Scientist: What is the target, and where does the binder sit?

Colleague: It is an aminoglycoside N(6')-acetyltransferase from Pseudomonadota, an antibiotic resistance enzyme. The site is mostly loops, with acidic, aromatic and aliphatic side chains. All structures and outcomes here are computed, not measured.

Scientist: The target sequence is: MFEFEKLKKHHIETVFSWLAEPHMLEFWDNSQEHKDDIISFVNGRTTPSNYFSGIVSYWIGSINTNPCCFILTSPLTPDDICPQILADHRSTTGMTYCIDFGIGNKAFLGKGYASGALREFINFFRNSIDPTADTFFIDPDDNNPRAQHVYAKAGFKTVGDYIMDRGVFEGQKTCLMVQTF

The starting 75-residue minibinder is: SEEELKKKREELLKKLEELLKKGGKESLEEFFKLFKEVVKSGPTEEEKKQLYKIYKKFRRRNRFAWKELMKIVEL

Backbone model:
């Protein structure tokens, strides 16, 4: 049974221990600045995150009451300036959200829970948090093909798989995954 | 000289990482300024790879303000 909730003060010790784990350190920032933003969130900040330069909410997911995963949601509003690939795929009928997802509890790594947890979080978010959310973006690290596989099983599809054709990053491949409802 | 430009770019790349971690409007404005300075100074292929890592971190953390960075990236 998957359960999700906004991060609260009593989750802080757990989340900070997860961020310090080797598997999280590979892709997640364990700086004091990030930790301060998490503390600010659980203390009820109502302004955009200074650390992220935008609105970000933190969530924790549990499997059979055992804390398991750490999730960030960031709305992408029509007024937000974004690259053309995001603009082309963001919702025209509702809200678009960017997701960051990670299994924090190493006891759940490599056991097939990640795709189900991500899928169920999106169901929870759409049913209980924002019923107008109909488009979700996730941006796997280029060095993490397992994450791309997990996200595909959760219902995301690759839309940004192209080679940049000019500029300082000419020849770089971009990967963006989208799920629409 | 090329050696002097390379040392300057190394310092700028380090500063970009610091500004990205710090966040906020003032840090973001300085980030764009320094990012543009690196791009215009003719970075090596290795420096482009490092800059690309910084760009990806920016994308992840600043999904709401990419327009200025994309203008710079496409120079």
């Amino acid at each position: 049974m998957f359960e999700f909730e906004k991060l609260k003060k009593h989750h802080i010790e757990t989340v900070f221990s997860w961020l310090a784990e080797p598997h999280m350190l590979e892709f997640w920032d364990n700086s004091q600045e990030h930790k301060d933003d998490i503390i600010s969130f659980v203390n009820g900040r109502t302004t955009p995150s200074n650390y992220f330069s935008g609105i970000v909410s933190y969530w924790i997911g549990s499997i059979n009451t055992n804390p398991c995963c750490f999730i960030l949601t960031s709305p992408l509003t029509p007024d937000d300036i974004c690259p053309q690939i995001l603009a082309d795929h963001r919702s025209t009928t509702g809200m678009t959200y960017c997701i960051d997802f990670g299994i924090g509890n190493k006891a759940f790594l490599g056991k097939g829970y990640a795709s189900g947890a991500l899928r169920e979080f999106i169901n929870f978010f759409r049913n209980s948090i924002d019923p107008t959310a109909d488009t979700f973006f996730i941006d796997p690290d280029d060095n993490n093909p397992r994450a791309q596989h997990v996200y595909a099983k959760a219902g995301f599809k690759t839309v940004g798989d192209y080679i940049m054709d000019r500029g300082v990053f000419e020849g770089q491949k971009t990967c963006l995954m989208v799920q629409t409802f | 000289s090329e050696e002097e430009l390379k040392k300057k770019r190394e310092e700028l790349l380090k500063k970009l990482e610091e500004l990205l971690k710090k966040g906020g409007k003032e840090s973001l404005e300085e980030f764009f300024k320094l990012f543009k300075e690196v791009v215009k100074s003719g970075p090596t292929e290795e420096e482009k790879k490092q800059l690309y890592k910084i760009y990806k971190k920016f994308r992840r953390r600043n999904r709401f303000a990419w327009k200025e960075l994309m203008k710079i990236v496409e120079l």

The first step mutates binder arginine 61 to leucine, in helix 3, where the arginine rests against target Tyr51 and Phe52. Is weaker binding expected?

Colleague: Yes, weaker binding is predicted, so the starting design remains the incumbent, our best so far. No reliable pose emerges to explain the loss.

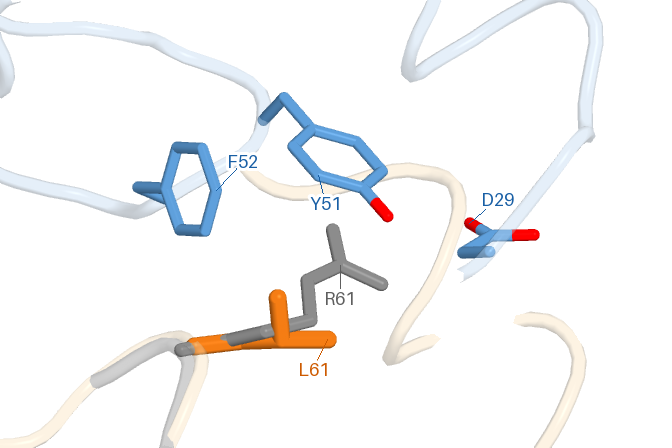
Arginine 61 to leucine, overlaid on the earlier pose, with the old side chain gray, the new one orange, and target Asp29, Tyr51 and Phe52 blue. Dashes in these pictures mark polar contacts in a single prediction; the text goes by what most predictions agree on, which may be fewer bonds.

Scientist: Binder Lys67, in helix 4, grazes target Ile81. What does lysine 67 to tyrosine do to predicted affinity?

Colleague: Predicted affinity stays about level, and the incumbent stands. The tyrosine only brushes target Cys82 and Pro83, perhaps too lightly to matter.

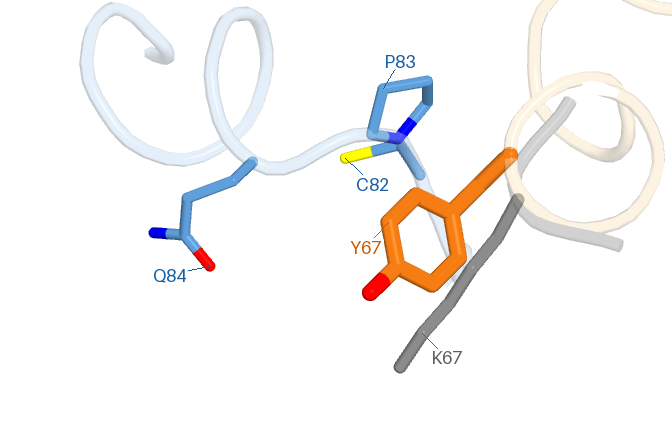
Lysine 67 to tyrosine near target Cys82, Pro83 and Gln84, with the old binder overlaid on the new pose.

Scientist: Next come arginine 60 to tyrosine, methionine 70 to tyrosine and glutamate 74 to arginine. The old residues contact target Asp100, Pro83 and Arg166 respectively, the charged ones through salt bridges. Is the binder predicted to be less sticky?

Colleague: No, it is modelled as stickier and becomes the incumbent. The pose shifts, and binder Tyr60 nestles among target Trp28, Asp29, His34, Tyr51, Phe52 and Leu72, hydrogen bonding to His34. Binder Tyr70 has no steady contact, and Arg74 skims target Gly167. Filling that aromatic pocket plausibly helps, but this step cannot separate the three mutations.

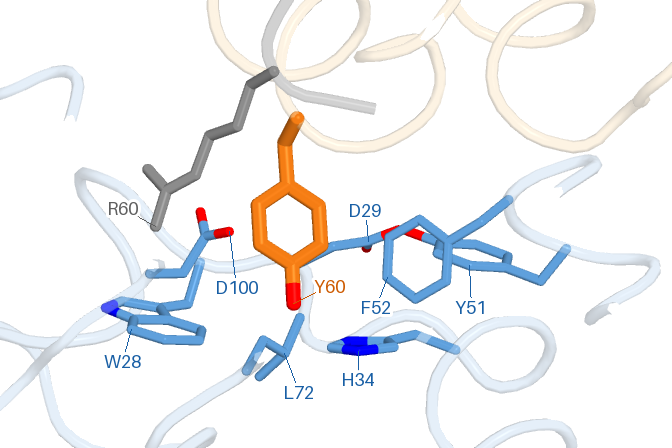
Arginine 60 to tyrosine among target Trp28, His34, Tyr51, Phe52 and Asp100.

Scientist: Now tyrosine 52 to tryptophan, tyrosine 60 to leucine and arginine 63 to aspartate. Binder Tyr52 lies against target Phe169 and Gln172, while Tyr60 fills that pocket. Binder Arg63 contacts target Phe52 and Ser74 and pairs with Asp100. Good or bad for modelled binding?

Colleague: Bad: predicted binding drops sharply, and none is kept. There is no dependable pose, though aspartate near target Asp100 could be repelled.

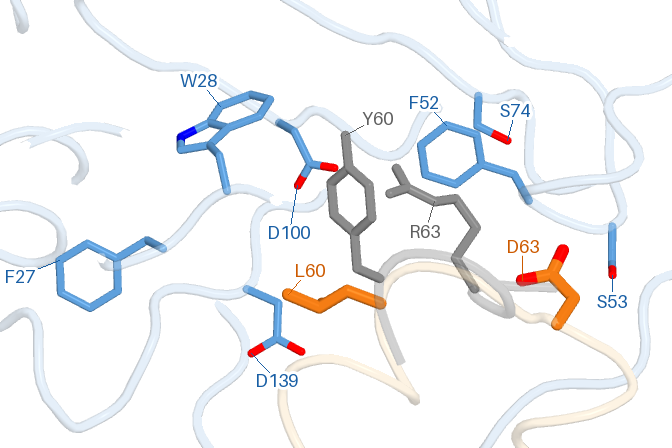
Tyrosine 60 to leucine and arginine 63 to aspartate, with target Trp28, Phe52, Ser74 and Asp100.

Scientist: Binder Asn62, in a loop, has no lasting target contact. Is asparagine 62 to histidine better, worse or a tie?

Colleague: Far better in the predictions, making it the incumbent. The histidine only grazes target Tyr51, Phe52 and Ser53. However, binder Phe64 gains packing with target Ser53 and Asp80, and binder Lys48 with target Val168, so the benefit may be indirect.

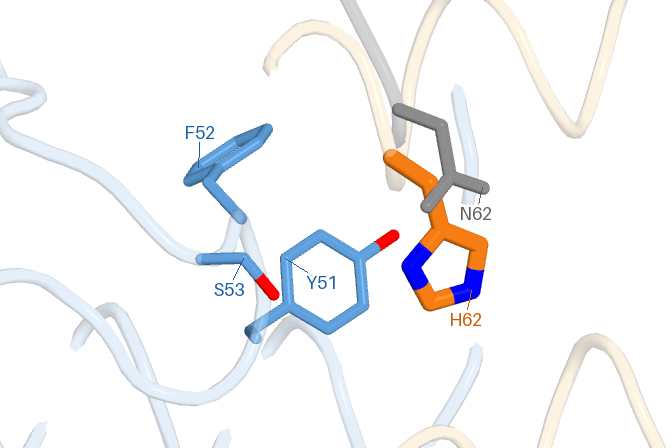
Asparagine 62 to histidine beside target Tyr51, Phe52 and Ser53.

Scientist: Would tyrosine 60 to histidine, replacing the binder's ring in the aromatic pocket, be expected to weaken binding?

Colleague: Yes, weaker binding is expected, so tyrosine stays. Histidine hydrogen bonds to target Asp100 but loses the pocket packing, suggesting that the larger, more hydrophobic ring fits better.

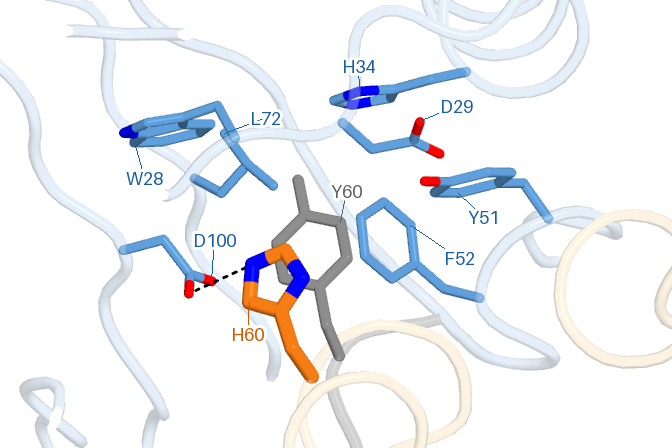
Tyrosine 60 to histidine, with target Trp28, His34, Phe52 and Asp100.

Scientist: Binder Trp66, in helix 4, leans on target Cys82. How does tryptophan 66 to methionine affect computed affinity?

Colleague: It raises predicted affinity and is carried forward. Methionine scarcely reaches Cys82, while binder Lys67 trades a hydrogen bond to the backbone of target Asp79 for a salt bridge with that residue. Less bulk may let the neighboring charges pair.

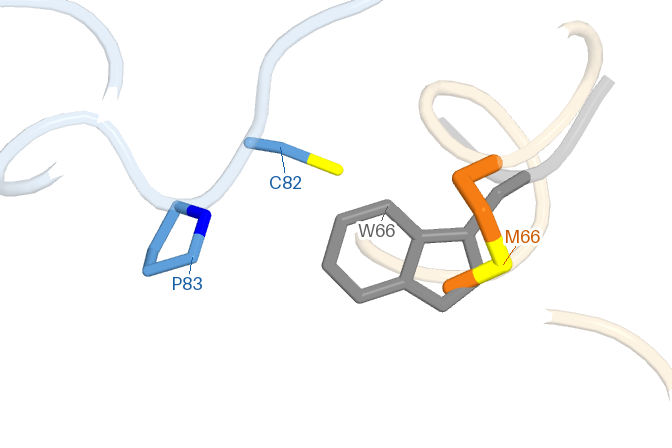
Tryptophan 66 to methionine beside target Cys82 and Pro83.

Scientist: Binder Lys48, in helix 3, lies against target Val168. Is lysine 48 to glycine expected to make the binder less sticky?

Colleague: Yes, much less by prediction, so it is dropped. Glycine merely skims target Phe169. It lacks lysine's hydrocarbon stem for covering the valine and may also loosen the helix.

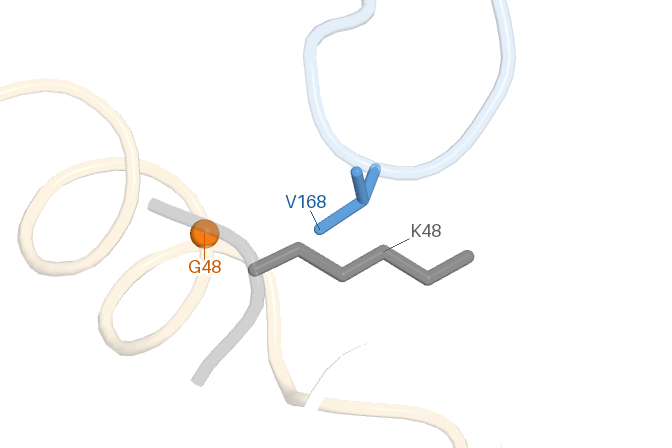
Lysine 48 to glycine near target Val168.

Scientist: Binder Arg59, also in helix 3, forms a salt bridge with target Asp139. Is arginine 59 to asparagine a good idea for predicted binding?

Colleague: No, computed binding falls steeply, and arginine stays. Asparagine still hydrogen bonds to Asp139, but a neutral amide probably cannot replace the charge pairing.

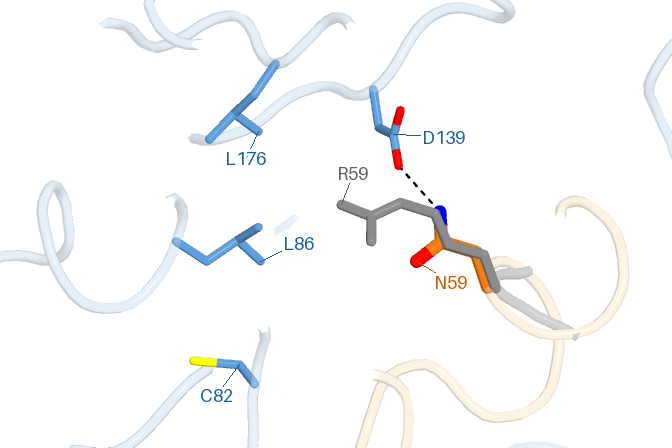
Arginine 59 to asparagine, with target Leu86, Asp139 and Leu176.

Scientist: Take lysine 48 to aspartate, again changing the binder's contact with target Val168. Better, worse or tied?

Colleague: Far worse, as modelled, so the incumbent holds. Aspartate makes only glancing contact with target Val168 and Phe169. As with glycine, losing the long nonpolar stem seems costly.

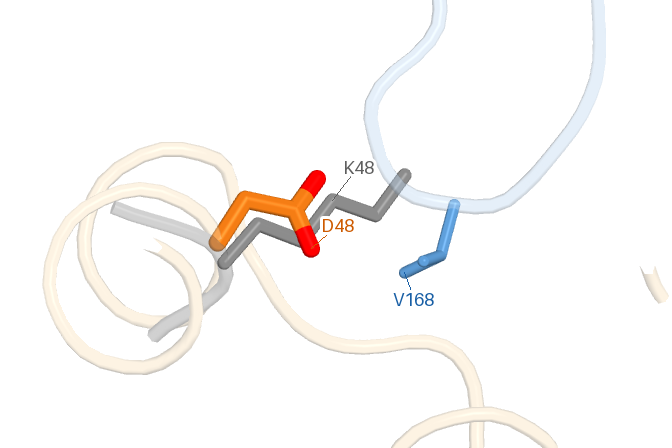
Lysine 48 to aspartate near target Val168.

Scientist: Binder Tyr55, in helix 3, sits against target Met164 and Phe169. Is weaker binding expected from tyrosine 55 to glutamate?

Colleague: Yes, much weaker binding is predicted, and tyrosine is retained. Glutamate keeps the Phe169 contact but loses Met164. A carboxylate probably suits this greasy patch poorly.

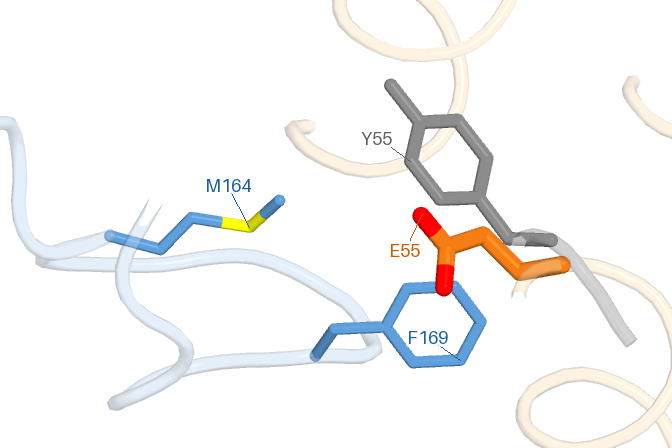
Tyrosine 55 to glutamate beside target Met164 and Phe169.

Scientist: Consider tyrosine 60 to arginine, lysine 67 to tyrosine and tyrosine 70 to methionine. In the incumbent, Tyr60 occupies the pocket, Lys67 pairs with target Asp79, and Tyr70 now rests on target Cys82 and Pro83. What happens to modelled affinity?

Colleague: Predicted affinity falls greatly, and all three are discarded. Binder Arg60 keeps only target Trp28, Tyr67 exchanges the salt bridge for packing on target Ile81 and Cys82, and Met70 keeps only Pro83. Lost pocket packing would fit the histidine result at position 60, but the blame may be shared.

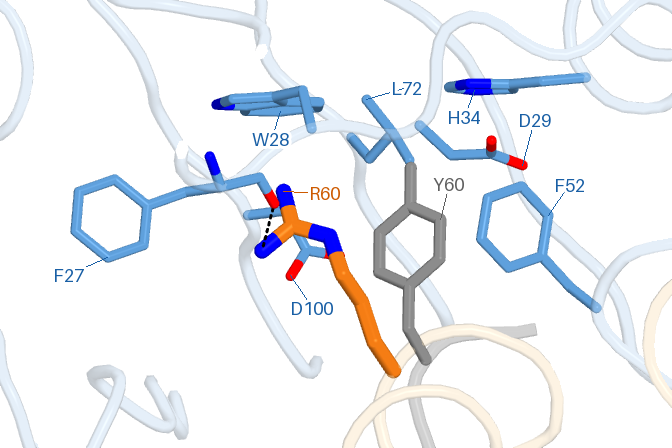
Tyrosine 60 to arginine among target Trp28, His34, Phe52 and Leu72.

Scientist: Then arginine 59 to lysine, arginine 61 to aspartate and arginine 63 to asparagine. These binder arginines hold target Asp139, Tyr51, and the Phe52, Ser74 and Asp100 group, respectively. Does computed stickiness decline?

Colleague: Yes, a large decline is predicted, so the arginines remain. No trustworthy pose is available. Removing positive charge beside an acidic surface could be responsible, but no single mutation can be blamed.

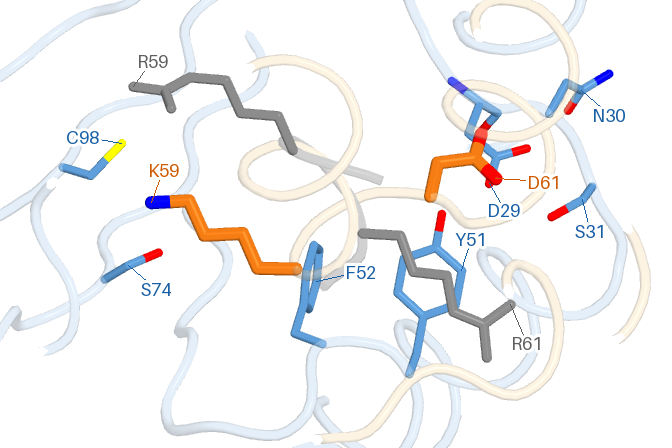
Arginine 59 to lysine and arginine 61 to aspartate, overlaid on the earlier pose near target Asp29, Tyr51 and Phe52.

Scientist: Binder Lys21, in helix 1, just reaches target Glu33. Is lysine 21 to methionine good or bad for modelled binding?

Colleague: Bad, with a large predicted loss, so lysine stays. Methionine settles against Glu33, but the pose shifts, and binder Val39, Leu51 and Tyr52 lose their respective contacts with target Val168, Phe169 and Gln172. That may outweigh the new contacts formed elsewhere.

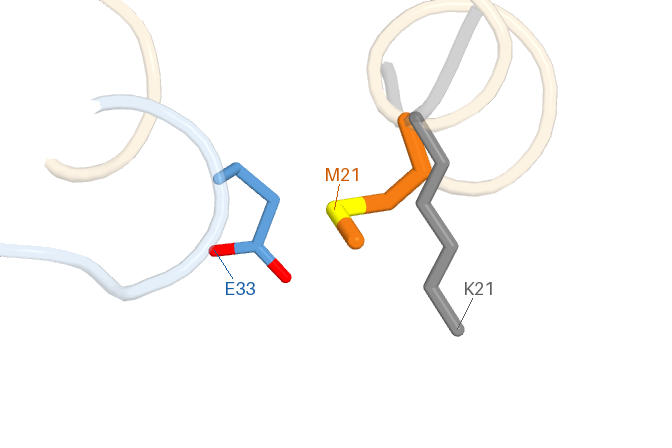
Lysine 21 to methionine beside target Glu33, with the old binder overlaid on the new pose.

Scientist: How would you rate arginine 59 to tryptophan, at the binder's salt bridge to target Asp139: better, worse or a tie?

Colleague: Worse by prediction, and it is not kept. Tryptophan lies against target Leu86 and Asp139 and hydrogen bonds to the latter. Like asparagine it lacks the charge, though its packing may soften the loss.

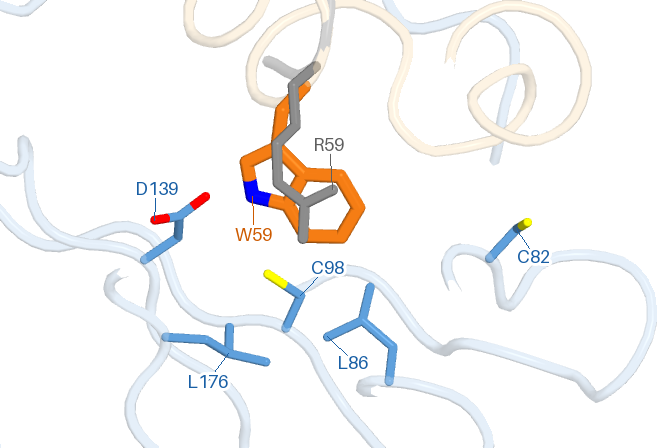
Arginine 59 to tryptophan, with target Leu86, Cys98 and Asp139.

Scientist: Which design is best overall?

Colleague: The one carrying Tyr60, His62, Met66, Tyr70 and Arg74. It is predicted to bind far better than the start, with a confidently modelled interface. Its sequence is: SEEELKKKREELLKKLEELLKKGGKESLEEFFKLFKEVVKSGPTEEEKKQLYKIYKKFRYRHRFAMKELYKIVRL

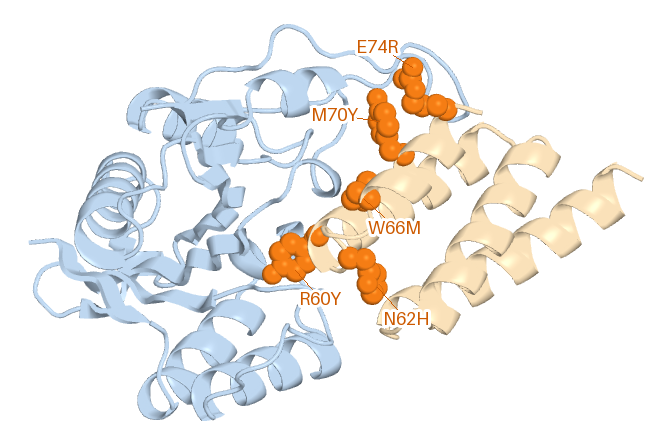
The final complex, with the target pale blue, the binder pale orange, and side chains that differ from the start as orange spheres.

Scientist: What does this target want from a binder?

Colleague: The predictions favor tyrosine at binder position 60, in the pocket of target Trp28, His34, Tyr51, Phe52 and Leu72. They also favor positive charges facing the target's aspartates: binder Arg59 with Asp139 and, less directly tested, Arg63 with Asp100, Lys56 with Asp141 and Lys67 with Asp79.

The target loop bearing Met164, Val168 and Phe169 appears to want nonpolar cover, notably from binder Tyr55 and the stem of Lys48, alongside Phe35, Val39, Leu51, Tyr52 and Val73. At the edge, binder His62 and Met66 are favored despite little contact, perhaps because they help position Phe64 and Lys67.

The predictions argue against glycine or aspartate at binder position 48, glutamate at 55, neutral replacements at 59, lost pocket packing at 60, and mutations that pull the binder off the hydrophobic loop.